Researcher: The target is a bacterial DUF2958 domain-containing protein, with this sequence: MISDYKDERQGRIPRLYQTESIPAEEKLIYHHFFIGDSHWYAAEFDGEDIFFGYAILNGDLQNAEWGYFSLQELKNVKFGPLRVEVDCSWEVKRFQEI

The starting design is an 89-residue minibinder: MSALERALRRAFAKTYEEWKKNPEFREFRVEVGGRPYIGSFRYEDDRVYLAAAVNGDPLGIALRNVKSEEEAEALAKEIFRAYLEELRQ

Where does it sit?

Modeller: It covers the target's nonpolar Trp40, Leu57, Leu74 and Val77, the loop from Phe79 to Leu82, and the polar Asp37, Asn58, Asp60 and Glu73. The binder mainly uses its two helices and fourth strand. These structures are computed rather than measured, so every effect on binding is a prediction.

Researcher: Call the best design so far the parent. What does Lys14Arg do in the binder's first helix?

Modeller: Lys14 forms a salt bridge with target Asp60. Predicted affinity is essentially unchanged, so the parent stays. Arginine makes the same bridge, suggesting that either positive side chain serves.

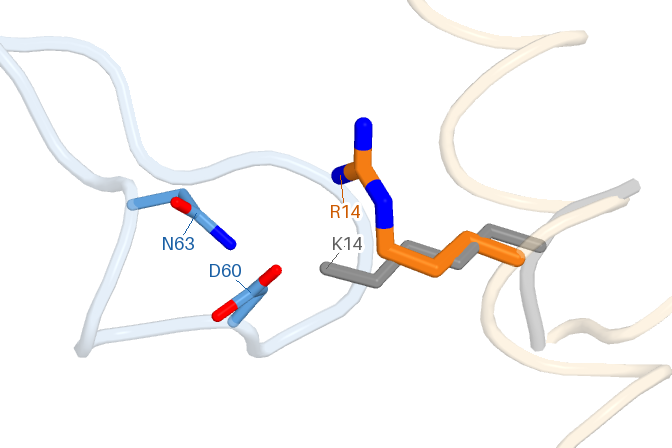
Lys14Arg beside target Asp60 and Asn63, with the old side chain gray, the new one orange and target residues blue. Dashes in these pictures mark polar contacts in a single prediction; the text counts only contacts that most of the models share.

Researcher: What about Leu8Ile together with Phe12Asn?

Modeller: In that same helix, Leu8 rests against target Trp40, Leu57 and Val77, and Phe12 against target Asn58 and Phe79. This mutant is a far poorer predicted binder. Ile8 trades target Leu57 for Phe79, while Asn12 hydrogen-bonds to target Asn58 and leaves Phe79. Lost nonpolar packing may be responsible, but neither edit can be blamed alone.

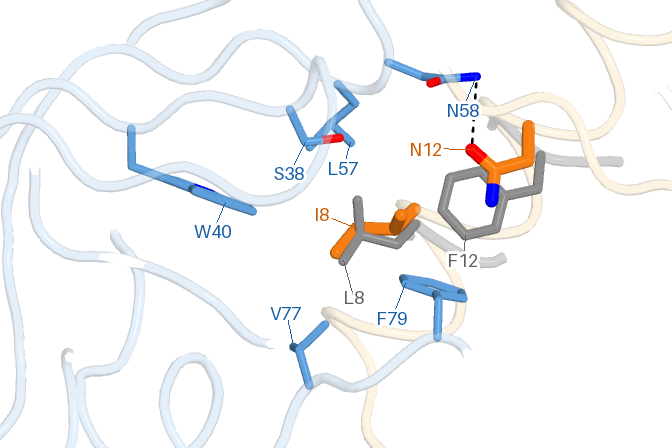
Leu8Ile and Phe12Asn with target Trp40, Leu57, Asn58, Val77 and Phe79.

Researcher: And Phe12Ala by itself?

Modeller: Removing the ring that lies against target Asn58 and Phe79 is expected to hurt. Alanine still reaches Phe79, but its methyl group probably buries too little of that aromatic surface.

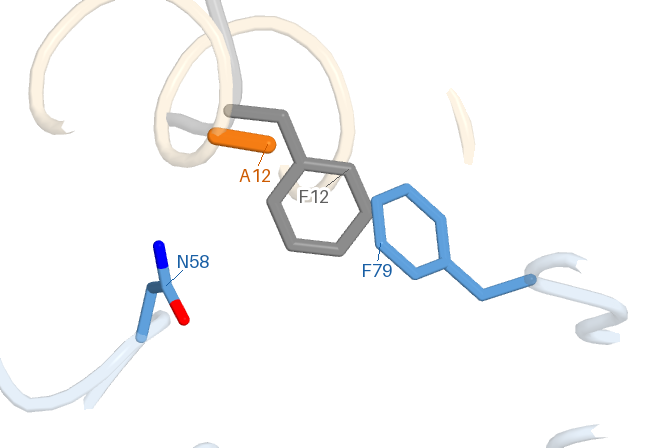
Phe12Ala beside target Asn58 and Phe79.

Researcher: What happens with Pro58Ala plus Glu70Ala?

Modeller: Neither Pro58, in the binder's fourth strand, nor Glu70, in its second helix, has a lasting target contact. Predicted affinity increases, and this mutant becomes the parent. The alanines make no steady contact either, and binder Ala62 loses a backbone hydrogen bond to target Asn58. The contacts don't explain the gain or show which edit matters.

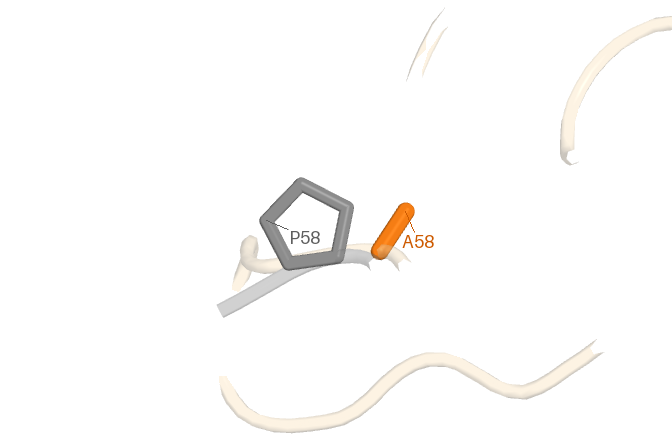
Pro58Ala, with no target residue near enough to draw.

Researcher: How does Glu18Arg fare?

Modeller: Glu18 sits in the first helix without engaging the target. The edit is expected to enhance affinity and is carried forward. Arg18 has no steady partner either. Reversing the charge might suit this acidic target at a distance, but that is only an inference.

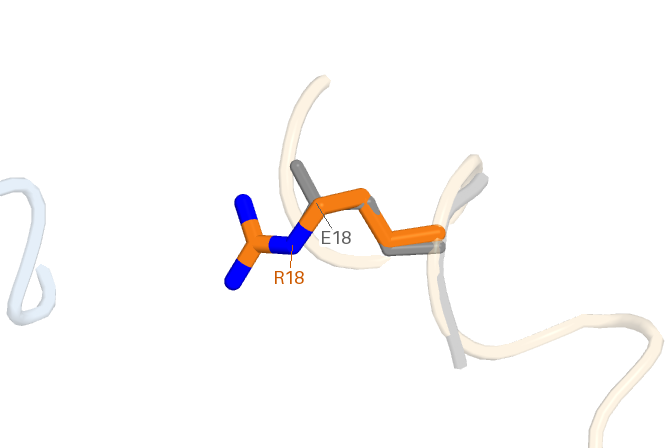
Glu18Arg, with no target residue close enough to show.

Researcher: What does Ala3Lys do?

Modeller: Ala3, at the start of the first helix, only grazes target Glu73. Predicted affinity holds about level, and the parent keeps alanine. Lysine also just brushes Glu73, forming no salt bridge despite the opposite charges.

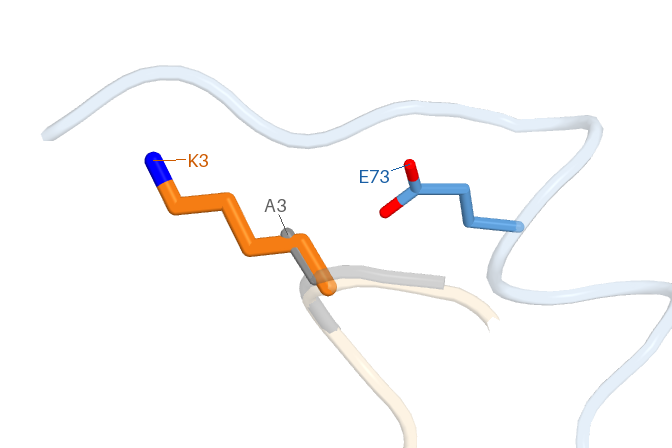
Ala3Lys near target Glu73.

Researcher: And Glu86Gln, in the second helix?

Modeller: In the parent, Glu86 hydrogen-bonds to the backbone of target Gly80. The mutant is a better predicted binder and becomes the parent. Glutamine bonds to the backbone of both target Lys78 and Gly80. Its amide can donate as well as accept hydrogen bonds, which probably suits this loop better than a carboxylate that only accepts.

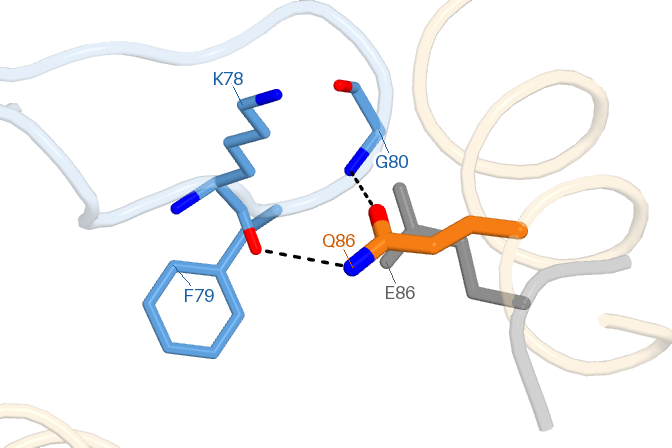
Glu86Gln beside target Lys78, Phe79 and Gly80.

Researcher: What about Asp57Asn?

Modeller: The binder's Asp57, in the fourth strand, has no persistent contact with the target. The edit is expected to make little difference and is not kept. Asparagine finds no partner either, so this charge seems unimportant.

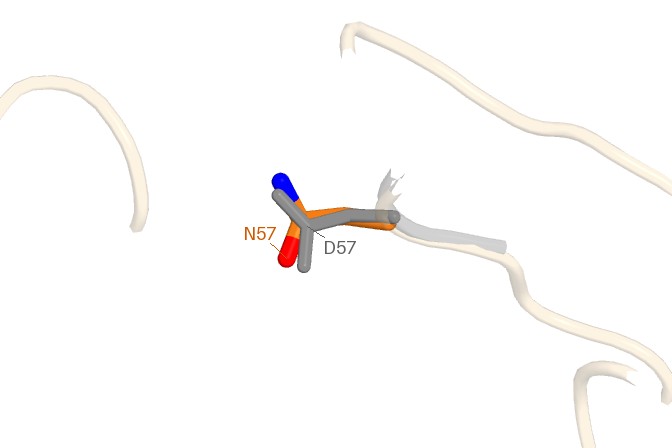
Asp57Asn, with no target residue within drawing range.

Researcher: How does Arg9Tyr compare with the parent?

Modeller: Arg9 reaches from the first helix to lie against target Phe79. Predicted affinity decreases. Tyrosine gives up that packing for a hydrogen bond to the backbone of target Lys78. Binder Leu8 also shifts from target Phe79 to Leu57, although binder Ile61 picks up Phe79. The new contacts apparently don't repay the helix's looser fit around that ring.

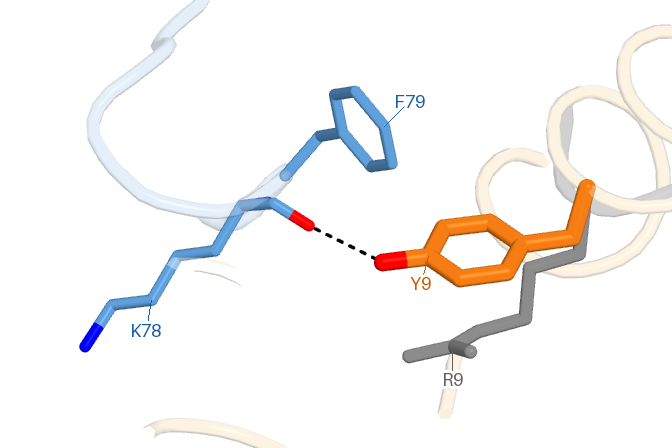
Arg9Tyr beside target Lys78 and Phe79.

Researcher: And Ala3His?

Modeller: Ala3 still has only its glancing contact with target Glu73. The mutant is neither a better nor a poorer predicted binder, so the parent stands. Histidine skims Glu73 as lysine does, suggesting that this position is too peripheral to matter much.

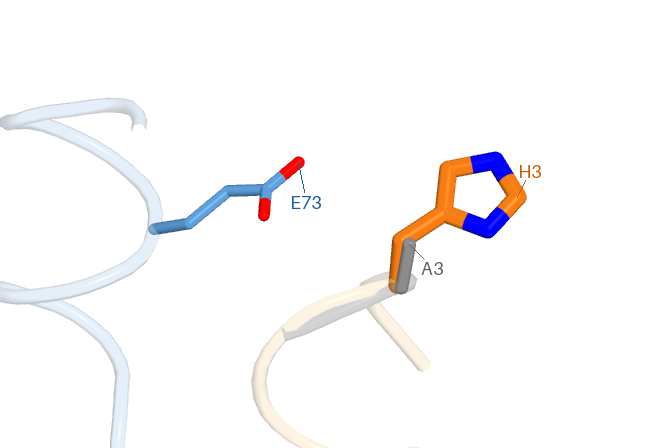
Ala3His near target Glu73.

Researcher: What does Arg64Ser do in the fourth strand?

Modeller: Arg64 forms a salt bridge with target Asp37 in the starting design, but in the parent it merely brushes target His39. Predicted affinity hardly moves, and arginine stays. Serine has no steady contact, and binder Ile61 leaves target Gly36. Arg64 probably contributes little in this parent.

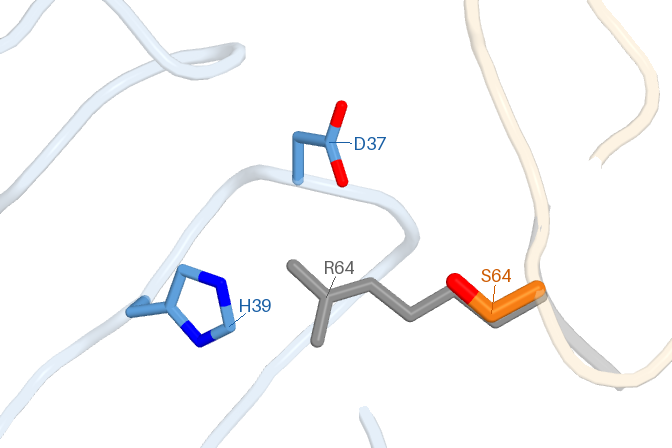
Arg64Ser near target Asp37 and His39.

Researcher: What about Arg9Leu combined with Phe12Thr?

Modeller: Both original residues touch target Phe79, and Phe12 also meets target Asn58. The pair is expected to reduce affinity. Both replacements still touch Phe79, but Thr12 misses Asn58, and binder Gln86 loses its bond to target Lys78. Too little bulk at position 12 would fit the alanine result, though the edits aren't separated here.

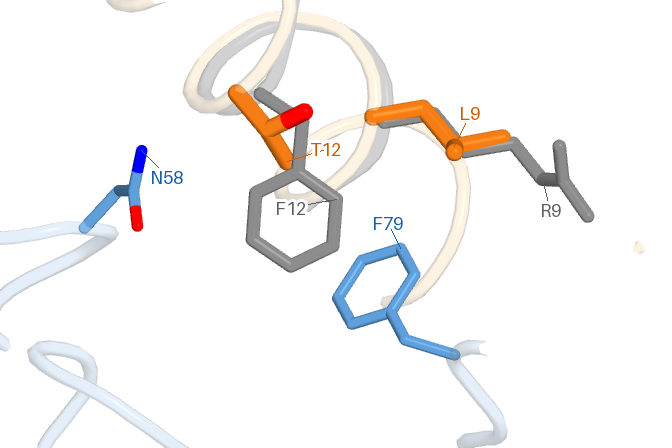
Arg9Leu and Phe12Thr with target Asn58 and Phe79.

Researcher: And Leu8Asn with Ile79Tyr?

Modeller: Leu8 now nestles among target Trp40, Val77 and Phe79. The binder's Ile79, in the second helix, sits against target Pro81 and Leu82. Predicted affinity decreases sharply. The binder's placement is too uncertain to describe new contacts. Two nonpolar patches may be disturbed at once, but this mutant can't tell us how much each matters.

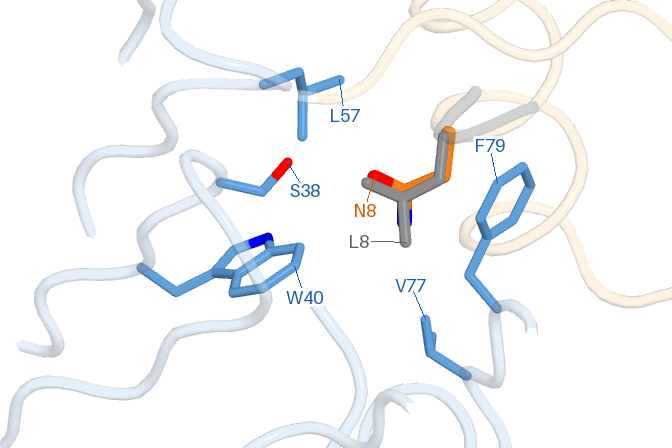
Leu8Asn with target Ser38, Trp40, Leu57, Val77 and Phe79.

Researcher: How does Glu5Met fare?

Modeller: Glu5, in the first helix, leans on target Phe79. The edit is expected to leave affinity much the same and is not carried forward. Methionine keeps Phe79 and adds target Val77, which binder Leu4 also reaches. Extra contact need not bring a predicted gain.

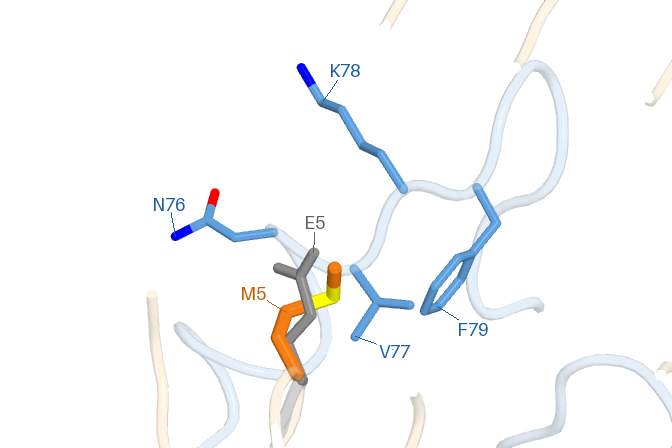
Glu5Met beside target Asn76, Val77, Lys78 and Phe79.

Researcher: What happens with Phe12Met?

Modeller: The parent's Phe12 contacts target Asn58 and Phe79. This mutant is a comparable predicted binder, and phenylalanine stays. Methionine retains only Phe79, while binder Leu8 gains target Leu57. Alanine loses the Asn58 contact too, so what separates them is probably methionine's nonpolar bulk.

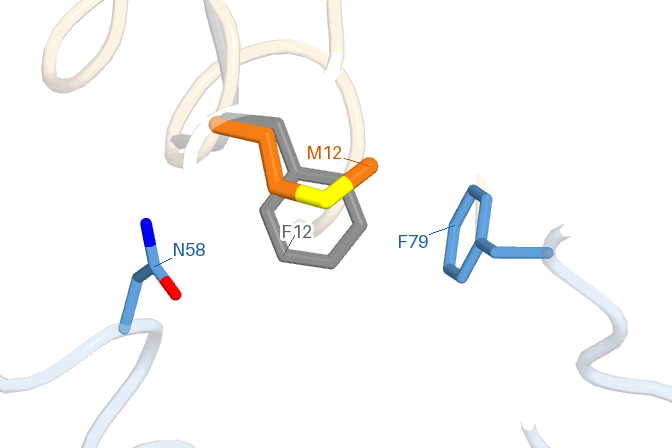
Phe12Met beside target Asn58 and Phe79.

Researcher: What does Ile79Tyr do alone?

Modeller: It replaces the isoleucine lying against target Pro81 and Leu82, and is expected to hurt greatly. Tyrosine touches the same residues, but binder Tyr83 comes off target Phe79, and binder Ile61 off target Gly36. The larger ring may keep neighbouring side chains from settling onto the target.

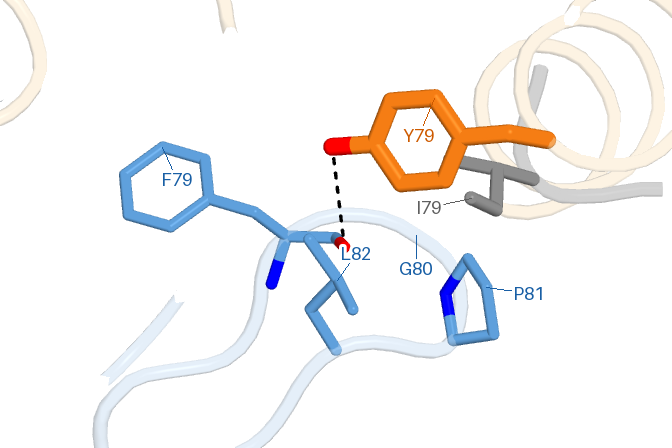
Ile79Tyr with target Phe79, Gly80, Pro81 and Leu82.

Researcher: And Ile79His?

Modeller: The starting point is again isoleucine against target Pro81 and Leu82. Predicted affinity decreases steeply. Histidine keeps those partners, but the contacts lost with tyrosine go again, and binder Ala82 also leaves target Pro81. Both results suggest that a flat ring with polar atoms fits here less well than a branched aliphatic side chain.

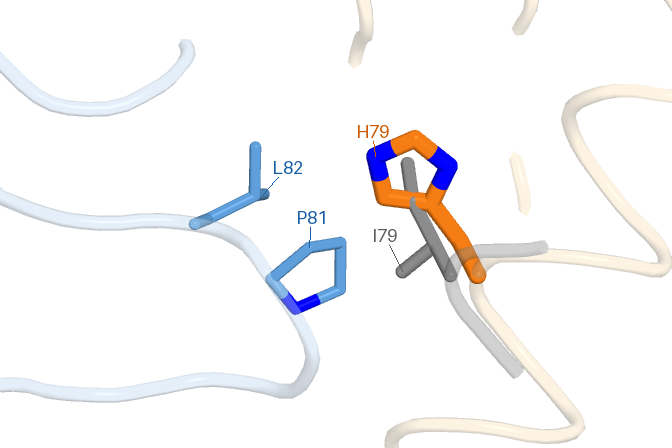
Ile79His beside target Pro81 and Leu82.

Researcher: What about Leu8Phe?

Modeller: Leu8 fills the space among target Trp40, Val77 and Phe79. The mutant is a much poorer predicted binder. Phenylalanine keeps those partners and adds target Ser38 and Leu57. However, binder Leu4 loses target Trp40 and its backbone hydrogen bond to target Glu73, and binder Ser2 also leaves Glu73. The ring likely crowds the site and displaces the start of the helix.

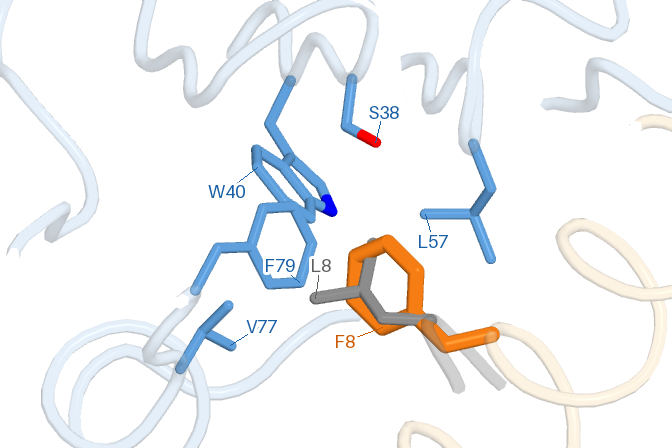
Leu8Phe with target Ser38, Trp40, Leu57, Val77 and Phe79.

Researcher: Which design comes out best overall?

Modeller: The parent carrying Glu18Arg, Pro58Ala, Glu70Ala and Glu86Gln. It is a far better predicted binder than the starting design, with a confidently modelled interface. Its sequence is: MSALERALRRAFAKTYERWKKNPEFREFRVEVGGRPYIGSFRYEDDRVYLAAAVNGDALGIALRNVKSEAEAEALAKEIFRAYLEQLRQ

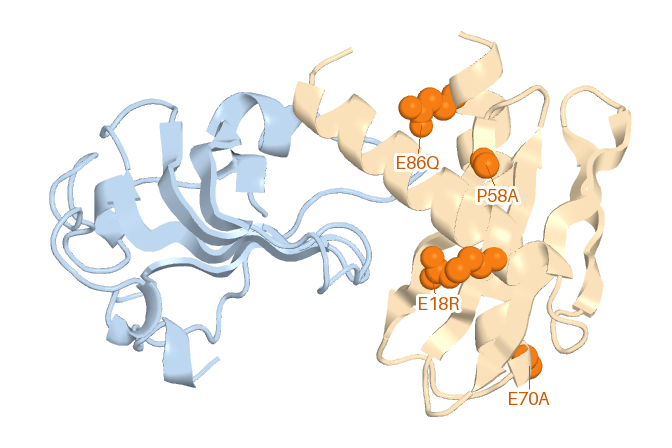
The final complex, with the target pale blue, the binder pale orange and side chains that differ from the start as orange spheres.

Researcher: What does this target want from a binder?

Modeller: The predictions favor closely fitted nonpolar packing from both helices. In the first, Leu4 and Leu8 cover target Trp40, while Leu8, Arg9 and Phe12 gather around target Phe79. Position 8 does best with leucine, and position 12 with something large and nonpolar, either phenylalanine or methionine. In the second helix, Ile79 fits against target Pro81 and Leu82, with binder Tyr83 on target Phe79.

Around that core, they favor an amide at binder position 86 to bond with the target's loop backbone. Lysine or arginine at 14 pairs with target Asp60. Binder Thr15 and Gly60 bond to target Asn58, and binder Arg47 pairs with target Asp37, though no edit tests them. Away from direct contact, the binder's Arg18 and its Ala58 and Ala70 pair are favored for uncertain reasons, while positions 3, 5, 57 and 64 tolerate the edits tried.

The predictions argue against shrinking binder position 12, placing tyrosine at 9 and, above all, putting rings at 8 or 79, where a side chain can keep its own contacts while costing its neighbours theirs.